Biochemist: The target is the bacterial crossover junction endodeoxyribonuclease RuvC.

Target sequence: MIILGIDPGTRIAGYGLIKKKSGQVIHIDNGIIDCQKIETLPGKLEHIFKSVQKLISQFHPTILAIEDIFYAKNVQSTVKLAHTRGIVILAAQMNGLEVHEISPLEVKKAVVGYGRAEKTQVQQMIKLLLKLPQIAEENASDALAVAVCVANSLRPILEKSN

Starting minibinder: QDYEEEYEDFLRFLMRAKDVIWASLEAGDSEDEIREKFKEVIEIMKEIFGDEFPENFEEFFEEFLEEQLREYEEERRR

Predicted structure:
Amino acid sequence: MIILGIDPGTRIAGYGLIKKKSGQVIHIDNGIIDCQKIETLPGKLEHIFKSVQKLISQFHPTILAIEDIFYAKNVQSTVKLAHTRGIVILAAQMNGLEVHEISPLEVKKAVVGYGRAEKTQVQQMIKLLLKLPQIAEENASDALAVAVCVANSLRPILEKSN
Amino acid sequence: QDYEEEYEDFLRFLMRAKDVIWASLEAGDSEDEIREKFKEVIEIMKEIFGDEFPENFEEFFEEFLEEQLREYEEERRR
């Protein structure tokens, strides 16, 4: 089972690819989708859409993991982020991926175990959990974190912790 | 009730620490390499939890690591 995580930044989006096998999460790839040299919103959306399609065609994920928009910053940033998220979700839907939206709190709990973990602590745990040679680029690390969170929650029937 | 949430946070952290140890074991890392990665995990834990947990954190974590090494070896014999 292969999971594509996306961190939908407005200038740089992050992506992470992991595999869940025998209860283990295994790193496949990570990187960024760089929109910094693209001046128009339609151009950025096209680039993001095509980049996500390339990732899907290359790695054949079955799940998209993406952070919930409710945590977004101010109103203007939220609108721009919504455009990016919408394009990513559309690309996933068109290719038959299951879309899993998760909160920042859930990501921190799943990766570190503590909901108020700092960003650097999340990045350090991602490096350790996925056996990366160094901490990944910030956006890519965030995308990997989202993917790991979804991988850890994929049990069809959740066992009660009690 | 605050103790229950802290205990749950601690348990989740232990599961992540196990995941790090087992990923390293699956990769064929030496025991020394595993212990070094485990030390990194413990430093993160110290940053988050401080002295709010048992006073013998180092001894507890050493016993935890040894148990994981033994448990993994038993699973591999199947």

Structural biologist: Every structure here, and every judgment of whether binding rises, falls or holds steady, is computed rather than measured.

Biochemist: Does E8P/I44L/I48L make this a better binder?

Structural biologist: No, it is predicted to be far worse, with no reliable binding pose. In the binder's second helix, I44 rests against target Q121, Q124 and M125, and I48 against target Y114 and Q121. E8 has no steady contact, but proline could disrupt the first helix, where it sits. With three swaps together, that is only a suspicion.

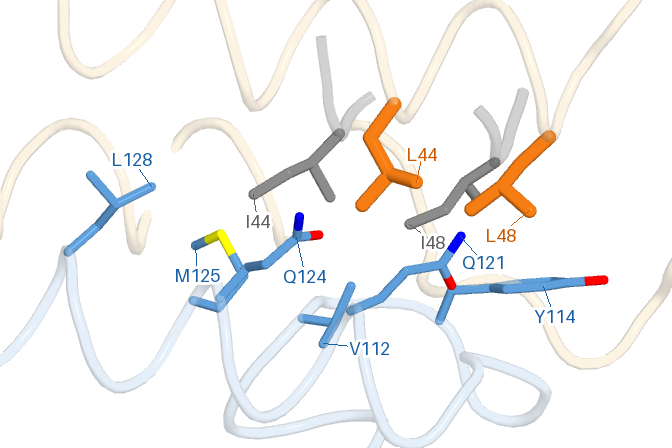
I44L/I48L laid onto the earlier pose near target Y114, Q121, Q124 and M125, with old side chains gray, new ones orange and target residues blue. Here and below, any dashes link polar atoms that lie close in one sampled model; some don't hold up in repeat predictions, and the text doesn't count them.

Biochemist: Is the P54I version a better binder than the starting design?

Structural biologist: Yes, it is predicted to be better, and it becomes the working design. Neither residue at this loop position makes steady contact with the target. Binder D9 newly settles against target Y114, so the effect may be indirect.

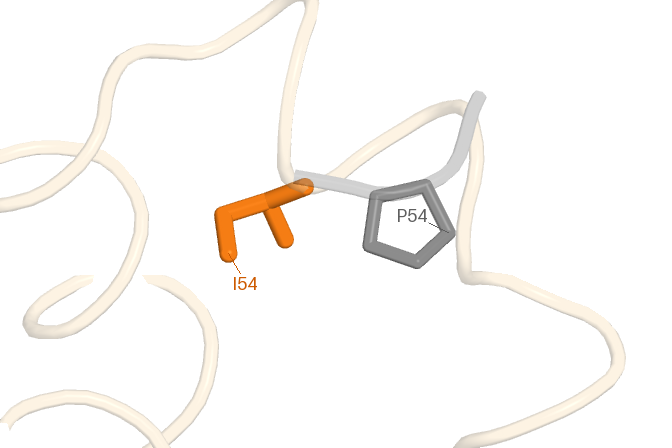
P54I, with the old binder laid onto the new pose and no target residue close enough to draw.

Biochemist: Hypothetically, would A23L make binding worse or better?

Structural biologist: Worse, by prediction. In the first helix, alanine touches target K131, and leucine reaches L130 as well. Binder F13 and R16 also gain contacts with target M125 and L129, respectively. These additions don't explain the loss, and alanine stays for now.

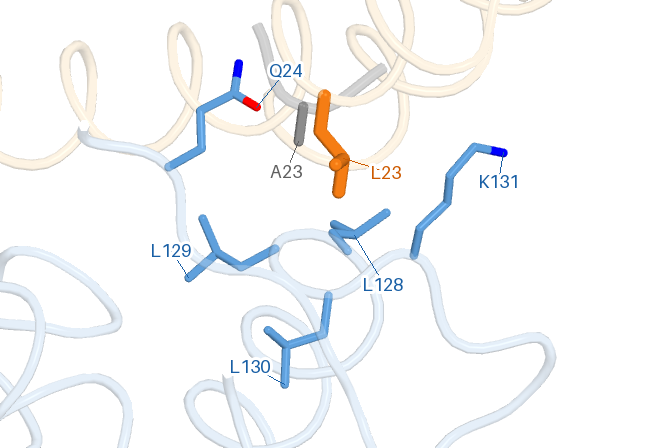
A23L beside target L130 and K131.

Biochemist: Could E47V weaken the interaction?

Structural biologist: Yes, the model suggests it does. From the second helix, E47 hydrogen-bonds to target Q121. Valine has no polar side-chain atoms and only grazes that glutamine, so the missing bond is a plausible cause.

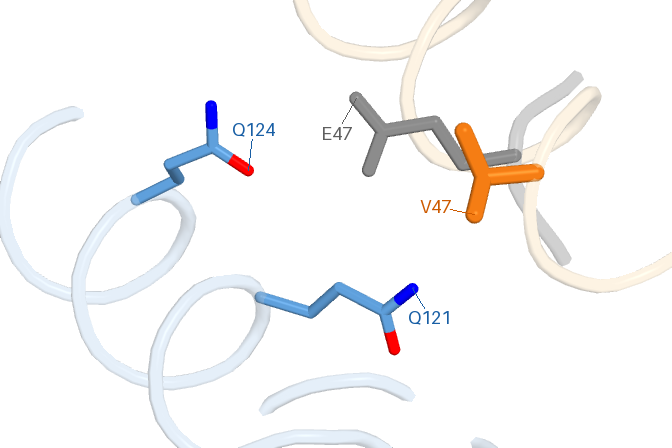
E47V near target Q121 and Q124.

Biochemist: Should R16W be avoided?

Structural biologist: Yes, predicted binding drops sharply, and no dependable pose emerges. R16, in the first helix, lies against target V111 and V112. Arginine offers a slender, flexible chain for packing and a polar tip, which a broad, rigid indole probably cannot replace here.

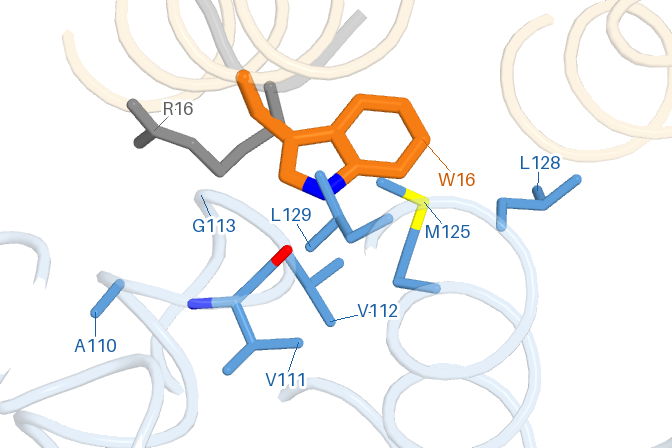
R16W laid onto the earlier pose near target V111, V112, M125 and L129.

Biochemist: Does D9F/E40R improve the binder?

Structural biologist: No, it is computed to be much worse and cannot be placed with confidence. D9, in the first helix, rests on target Y114. E40, in the second, forms a salt bridge with target K127 and leans on L128. Arginine would put a positive charge by that lysine, while phenylalanine adds bulk near Y114. Either could be harmful.

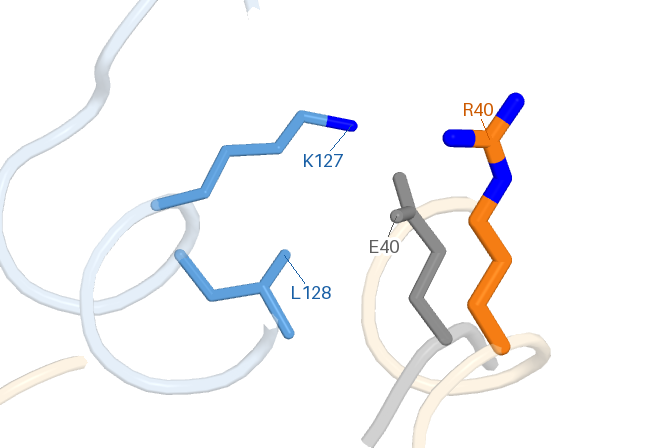
E40R laid onto the earlier pose beside target K127 and L128.

Biochemist: Is the E40L version better than the working design?

Structural biologist: No, it is predicted to be poorer. Leucine keeps the contact with target L128 but loses the salt bridge to K127. That suggests glutamate's charge contributes something that packing alone cannot supply.

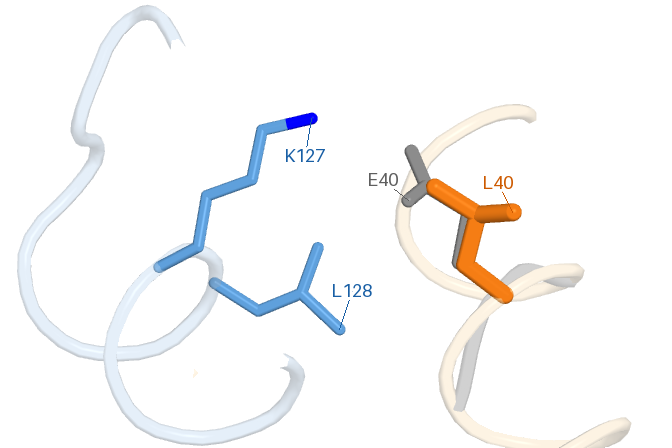
E40L beside target K127 and L128.

Biochemist: Would R16Y/S24A make binding worse or better?

Structural biologist: Far worse in the model, with no trustworthy pose. Binder S24, in the first helix, only brushes target K131, whereas R16 lies against target V111 and V112. A second aromatic at position 16 fares like tryptophan, so I suspect the loss of arginine, though S24A could contribute.

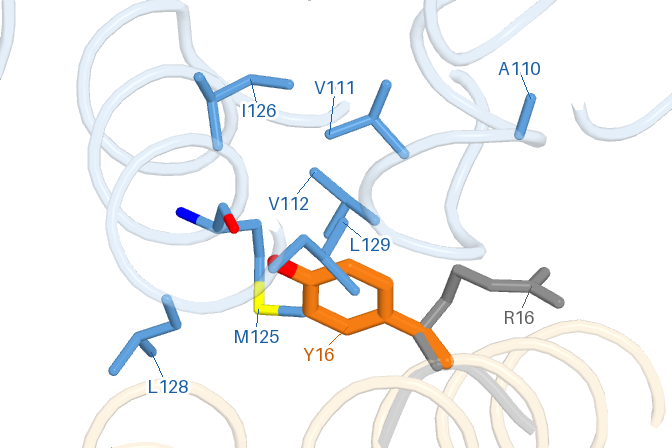
R16Y laid onto the earlier pose near target V111, V112, M125 and L129.

Biochemist: Could D9S weaken the interaction?

Structural biologist: Unlikely; it is predicted to strengthen it, and it joins the working design. Aspartate lies against target Y114, while serine only skims G113 and Y114. Binder F13 also gains contact with target M125. A small, uncharged side chain may let the first helix sit more comfortably by this target loop.

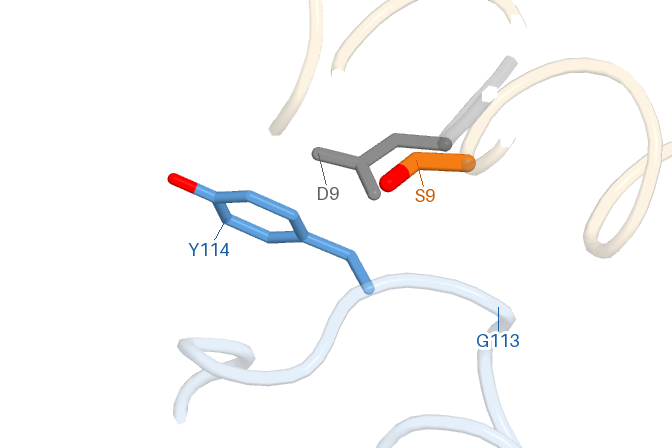
D9S beside target G113 and Y114.

Biochemist: Should S9D/I44L be avoided?

Structural biologist: Yes, computed binding falls steeply. Aspartate returns to target Y114. Leucine at binder position 44 keeps target Q121 and M125 but loses Q124, and binder R16 picks up M125. Undoing the helpful serine probably costs something, but the two effects can't be separated.

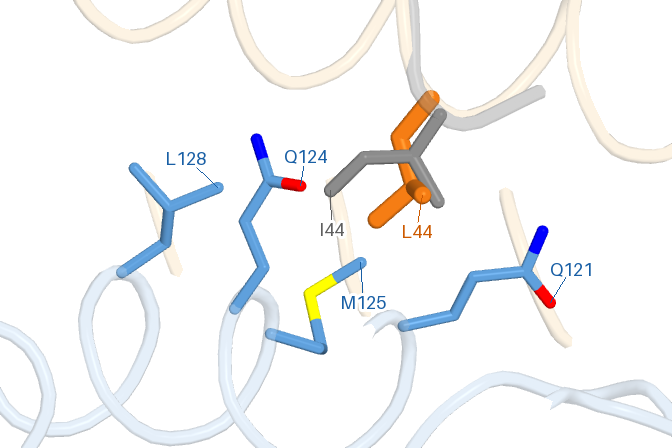
I44L near target Q121, Q124, M125 and L128.

Biochemist: Does A23L/K37L/I44L make a better binder?

Structural biologist: Yes, the prediction improves, and all three swaps carry forward. In the second helix, K37L keeps contact with target L128 while removing a positive charge near target K131. Binder L23 reaches target L130 as well as K131, and L44 keeps isoleucine's partners, Q121, Q124 and M125. Elsewhere, binder R16 gains target M125 and I48 gains V112, while E47 loses its bond to Q121.

Relief of charge repulsion is an appealing explanation, but K37L is not isolated. A23L alone scored below its parent design, so a swap's value can evidently depend on its company.

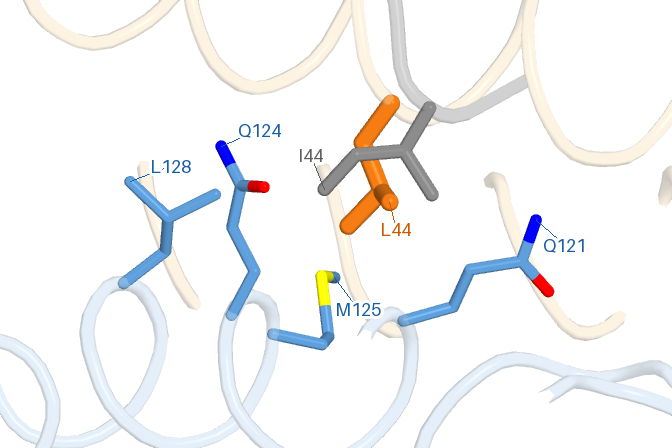
I44L among target Q121, Q124, M125 and L128.

Biochemist: Is V20I/L37M/L44S better than the working design?

Structural biologist: No, it is predicted to be much poorer, and its placement is uncertain. V20, in the first helix, nestles against target L128 and L129. Binder L37 also meets L128, and L44 covers target Q121, Q124 and M125. Serine would strip away nonpolar surface, and isoleucine might crowd position 20, but no single swap can be blamed.

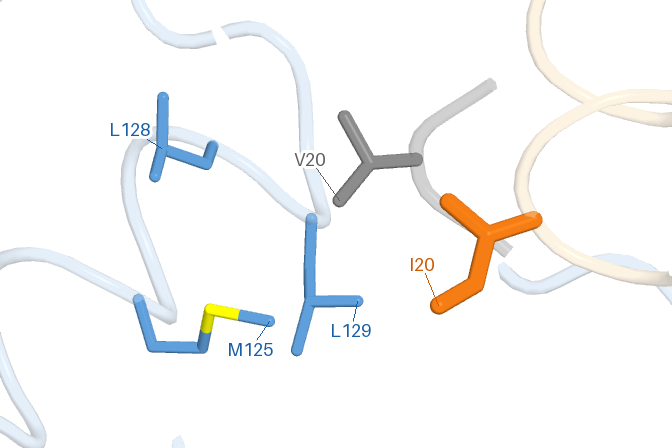
V20I laid onto the earlier pose near target M125, L128 and L129.

Biochemist: Would V20L/I48M make binding worse or better?

Structural biologist: Much worse, by prediction, again without a convincing pose. V20 fits against target L128 and L129, and I48 against target V112, Y114 and Q121. Both replacements stay hydrophobic, so shape may be the trouble. Both candidates that enlarge V20 fare badly, although each carries other swaps.

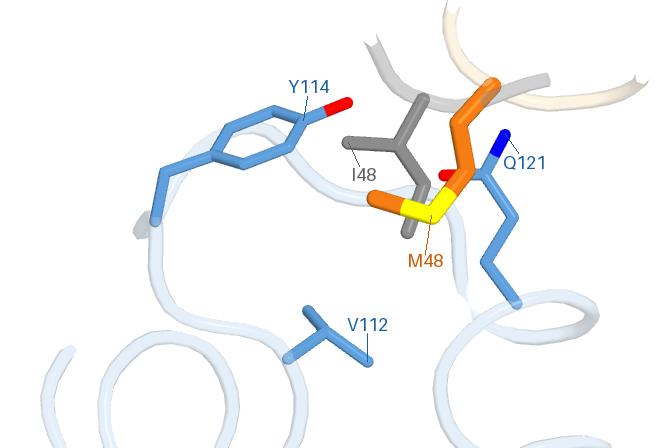
I48M near target V112, Y114 and Q121.

Biochemist: Could L23D/E47A weaken the interaction?

Structural biologist: Yes, it is expected to weaken it greatly. Position 23 trades packing on target L130 and K131 for a hydrogen bond to target Q24. E47 now only grazes target Q121, and alanine bonds to that residue through its own backbone. The new bonds may not repay the lost packing and the cost of drawing aspartate out of water.

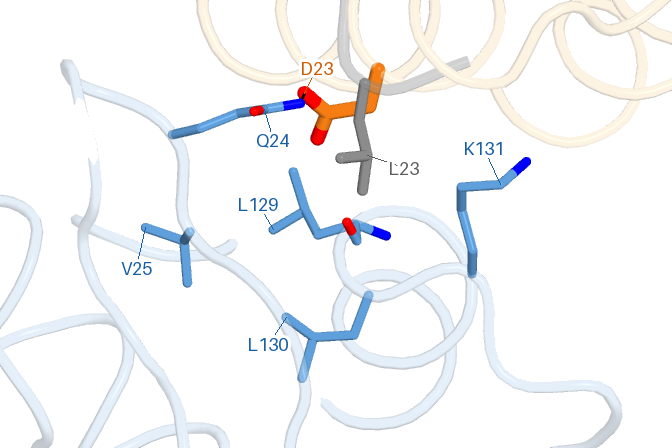
L23D near target Q24, L130 and K131.

Biochemist: Should S9F be avoided?

Structural biologist: Yes, predicted binding drops heavily, leaving no reliable pose. In the current working design, S9 hydrogen-bonds to the backbone of target G113 and rests on Y114. Phenylalanine's side chain cannot make that bond and is probably too large. This also shows that D9F might have been enough to undermine the earlier D9F/E40R pair.

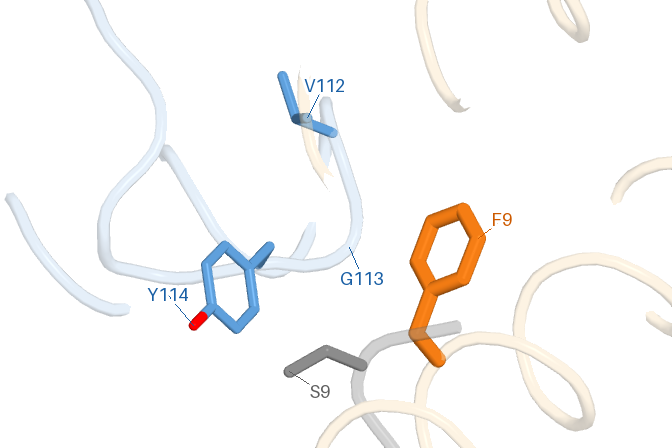
S9F laid onto the earlier pose near target V112, G113 and Y114.

Biochemist: Does A27Q/E55P improve the binder?

Structural biologist: Yes, it is computed to be better, and both swaps are kept. In the first helix, alanine simply touches target K131, whereas glutamine hydrogen-bonds to it. Loop position 55 has no steady target contact before or after, though proline might stiffen the loop. Either swap could account for the gain, which comes despite binder L37 losing contact with target L128.

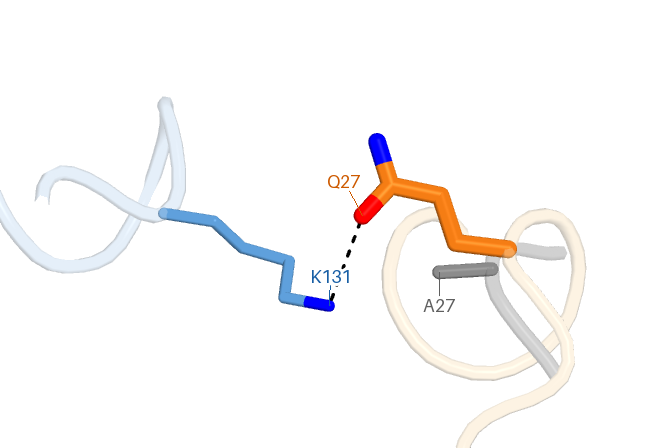
A27Q beside target K131.

Biochemist: Is the I48L version better than the working design?

Structural biologist: No, they are predicted to be on par, so isoleucine stays. Leucine keeps target Y114 and Q121 and exchanges V112 for A117, while binder L37 regains target L128. Since I48L is tolerated here and I44L is already in the working design, proline becomes the likelier problem in E8P/I44L/I48L, although the background differs.

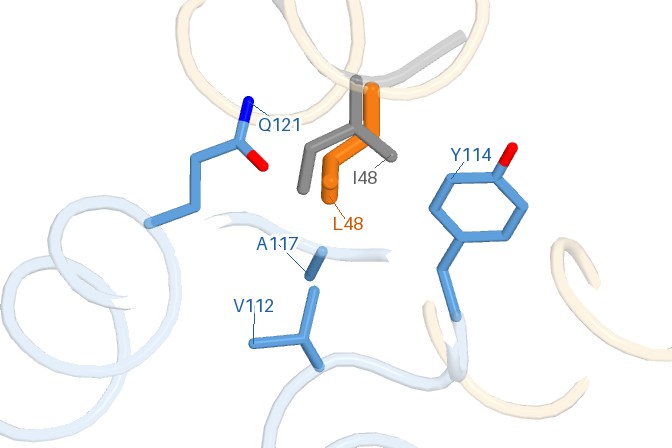
I48L among target V112, Y114, A117 and Q121.

Biochemist: Which design comes out best overall?

Structural biologist: The one carrying D9S/A23L/A27Q/K37L/I44L/P54I/E55P. It is predicted to bind far better than the start, and its interface is modelled with confidence.

Final sequence: QDYEEEYESFLRFLMRAKDVIWLSLEQGDSEDEIRELFKEVIELMKEIFGDEFIPNFEEFFEEFLEEQLREYEEERRR

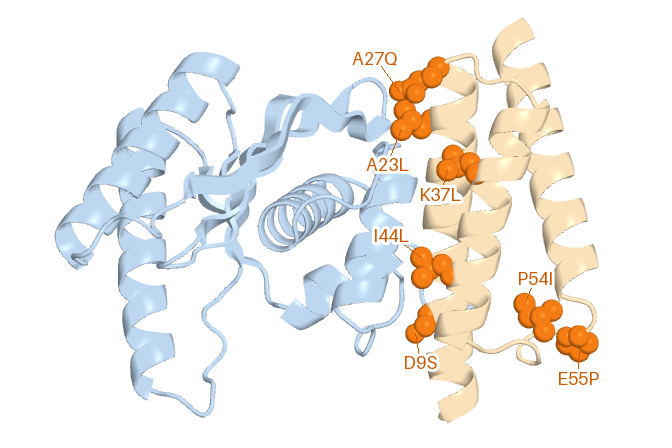
The final complex, with the target pale blue, the binder pale orange and side chains that differ from the start as orange spheres.

Biochemist: What does this target want from a binder?

Structural biologist: The predictions favor a snug nonpolar center with polar partners around it. Binder F13 meets target M125, V20 meets L128 and L129, and L44 covers Q121, Q124 and M125. Isoleucine or leucine serves at position 48, by target Y114 and Q121. Arginine is favored at 16, where it lies along target V111, M125 and L129 and hydrogen-bonds to the backbone of A110.

At one edge, a small serine at 9 bonds to the backbone of target G113, as does binder R12. The target's lysines suit acidic or polar partners: binder E40 pairs with K127, while D29 forms a salt bridge with K131 and Q27 hydrogen-bonds to it, with L23 packed alongside.

The predictions argue against aromatics at 9 or 16, losing the acid at 40, and valine at 47. More tentatively, since these come in combinations, they disfavor proline within the first helix, larger residues at 20, aspartate at 23, serine at 44 and a positive charge at 37. They also favor exploring the loop around 54, where a swap can help without touching the target.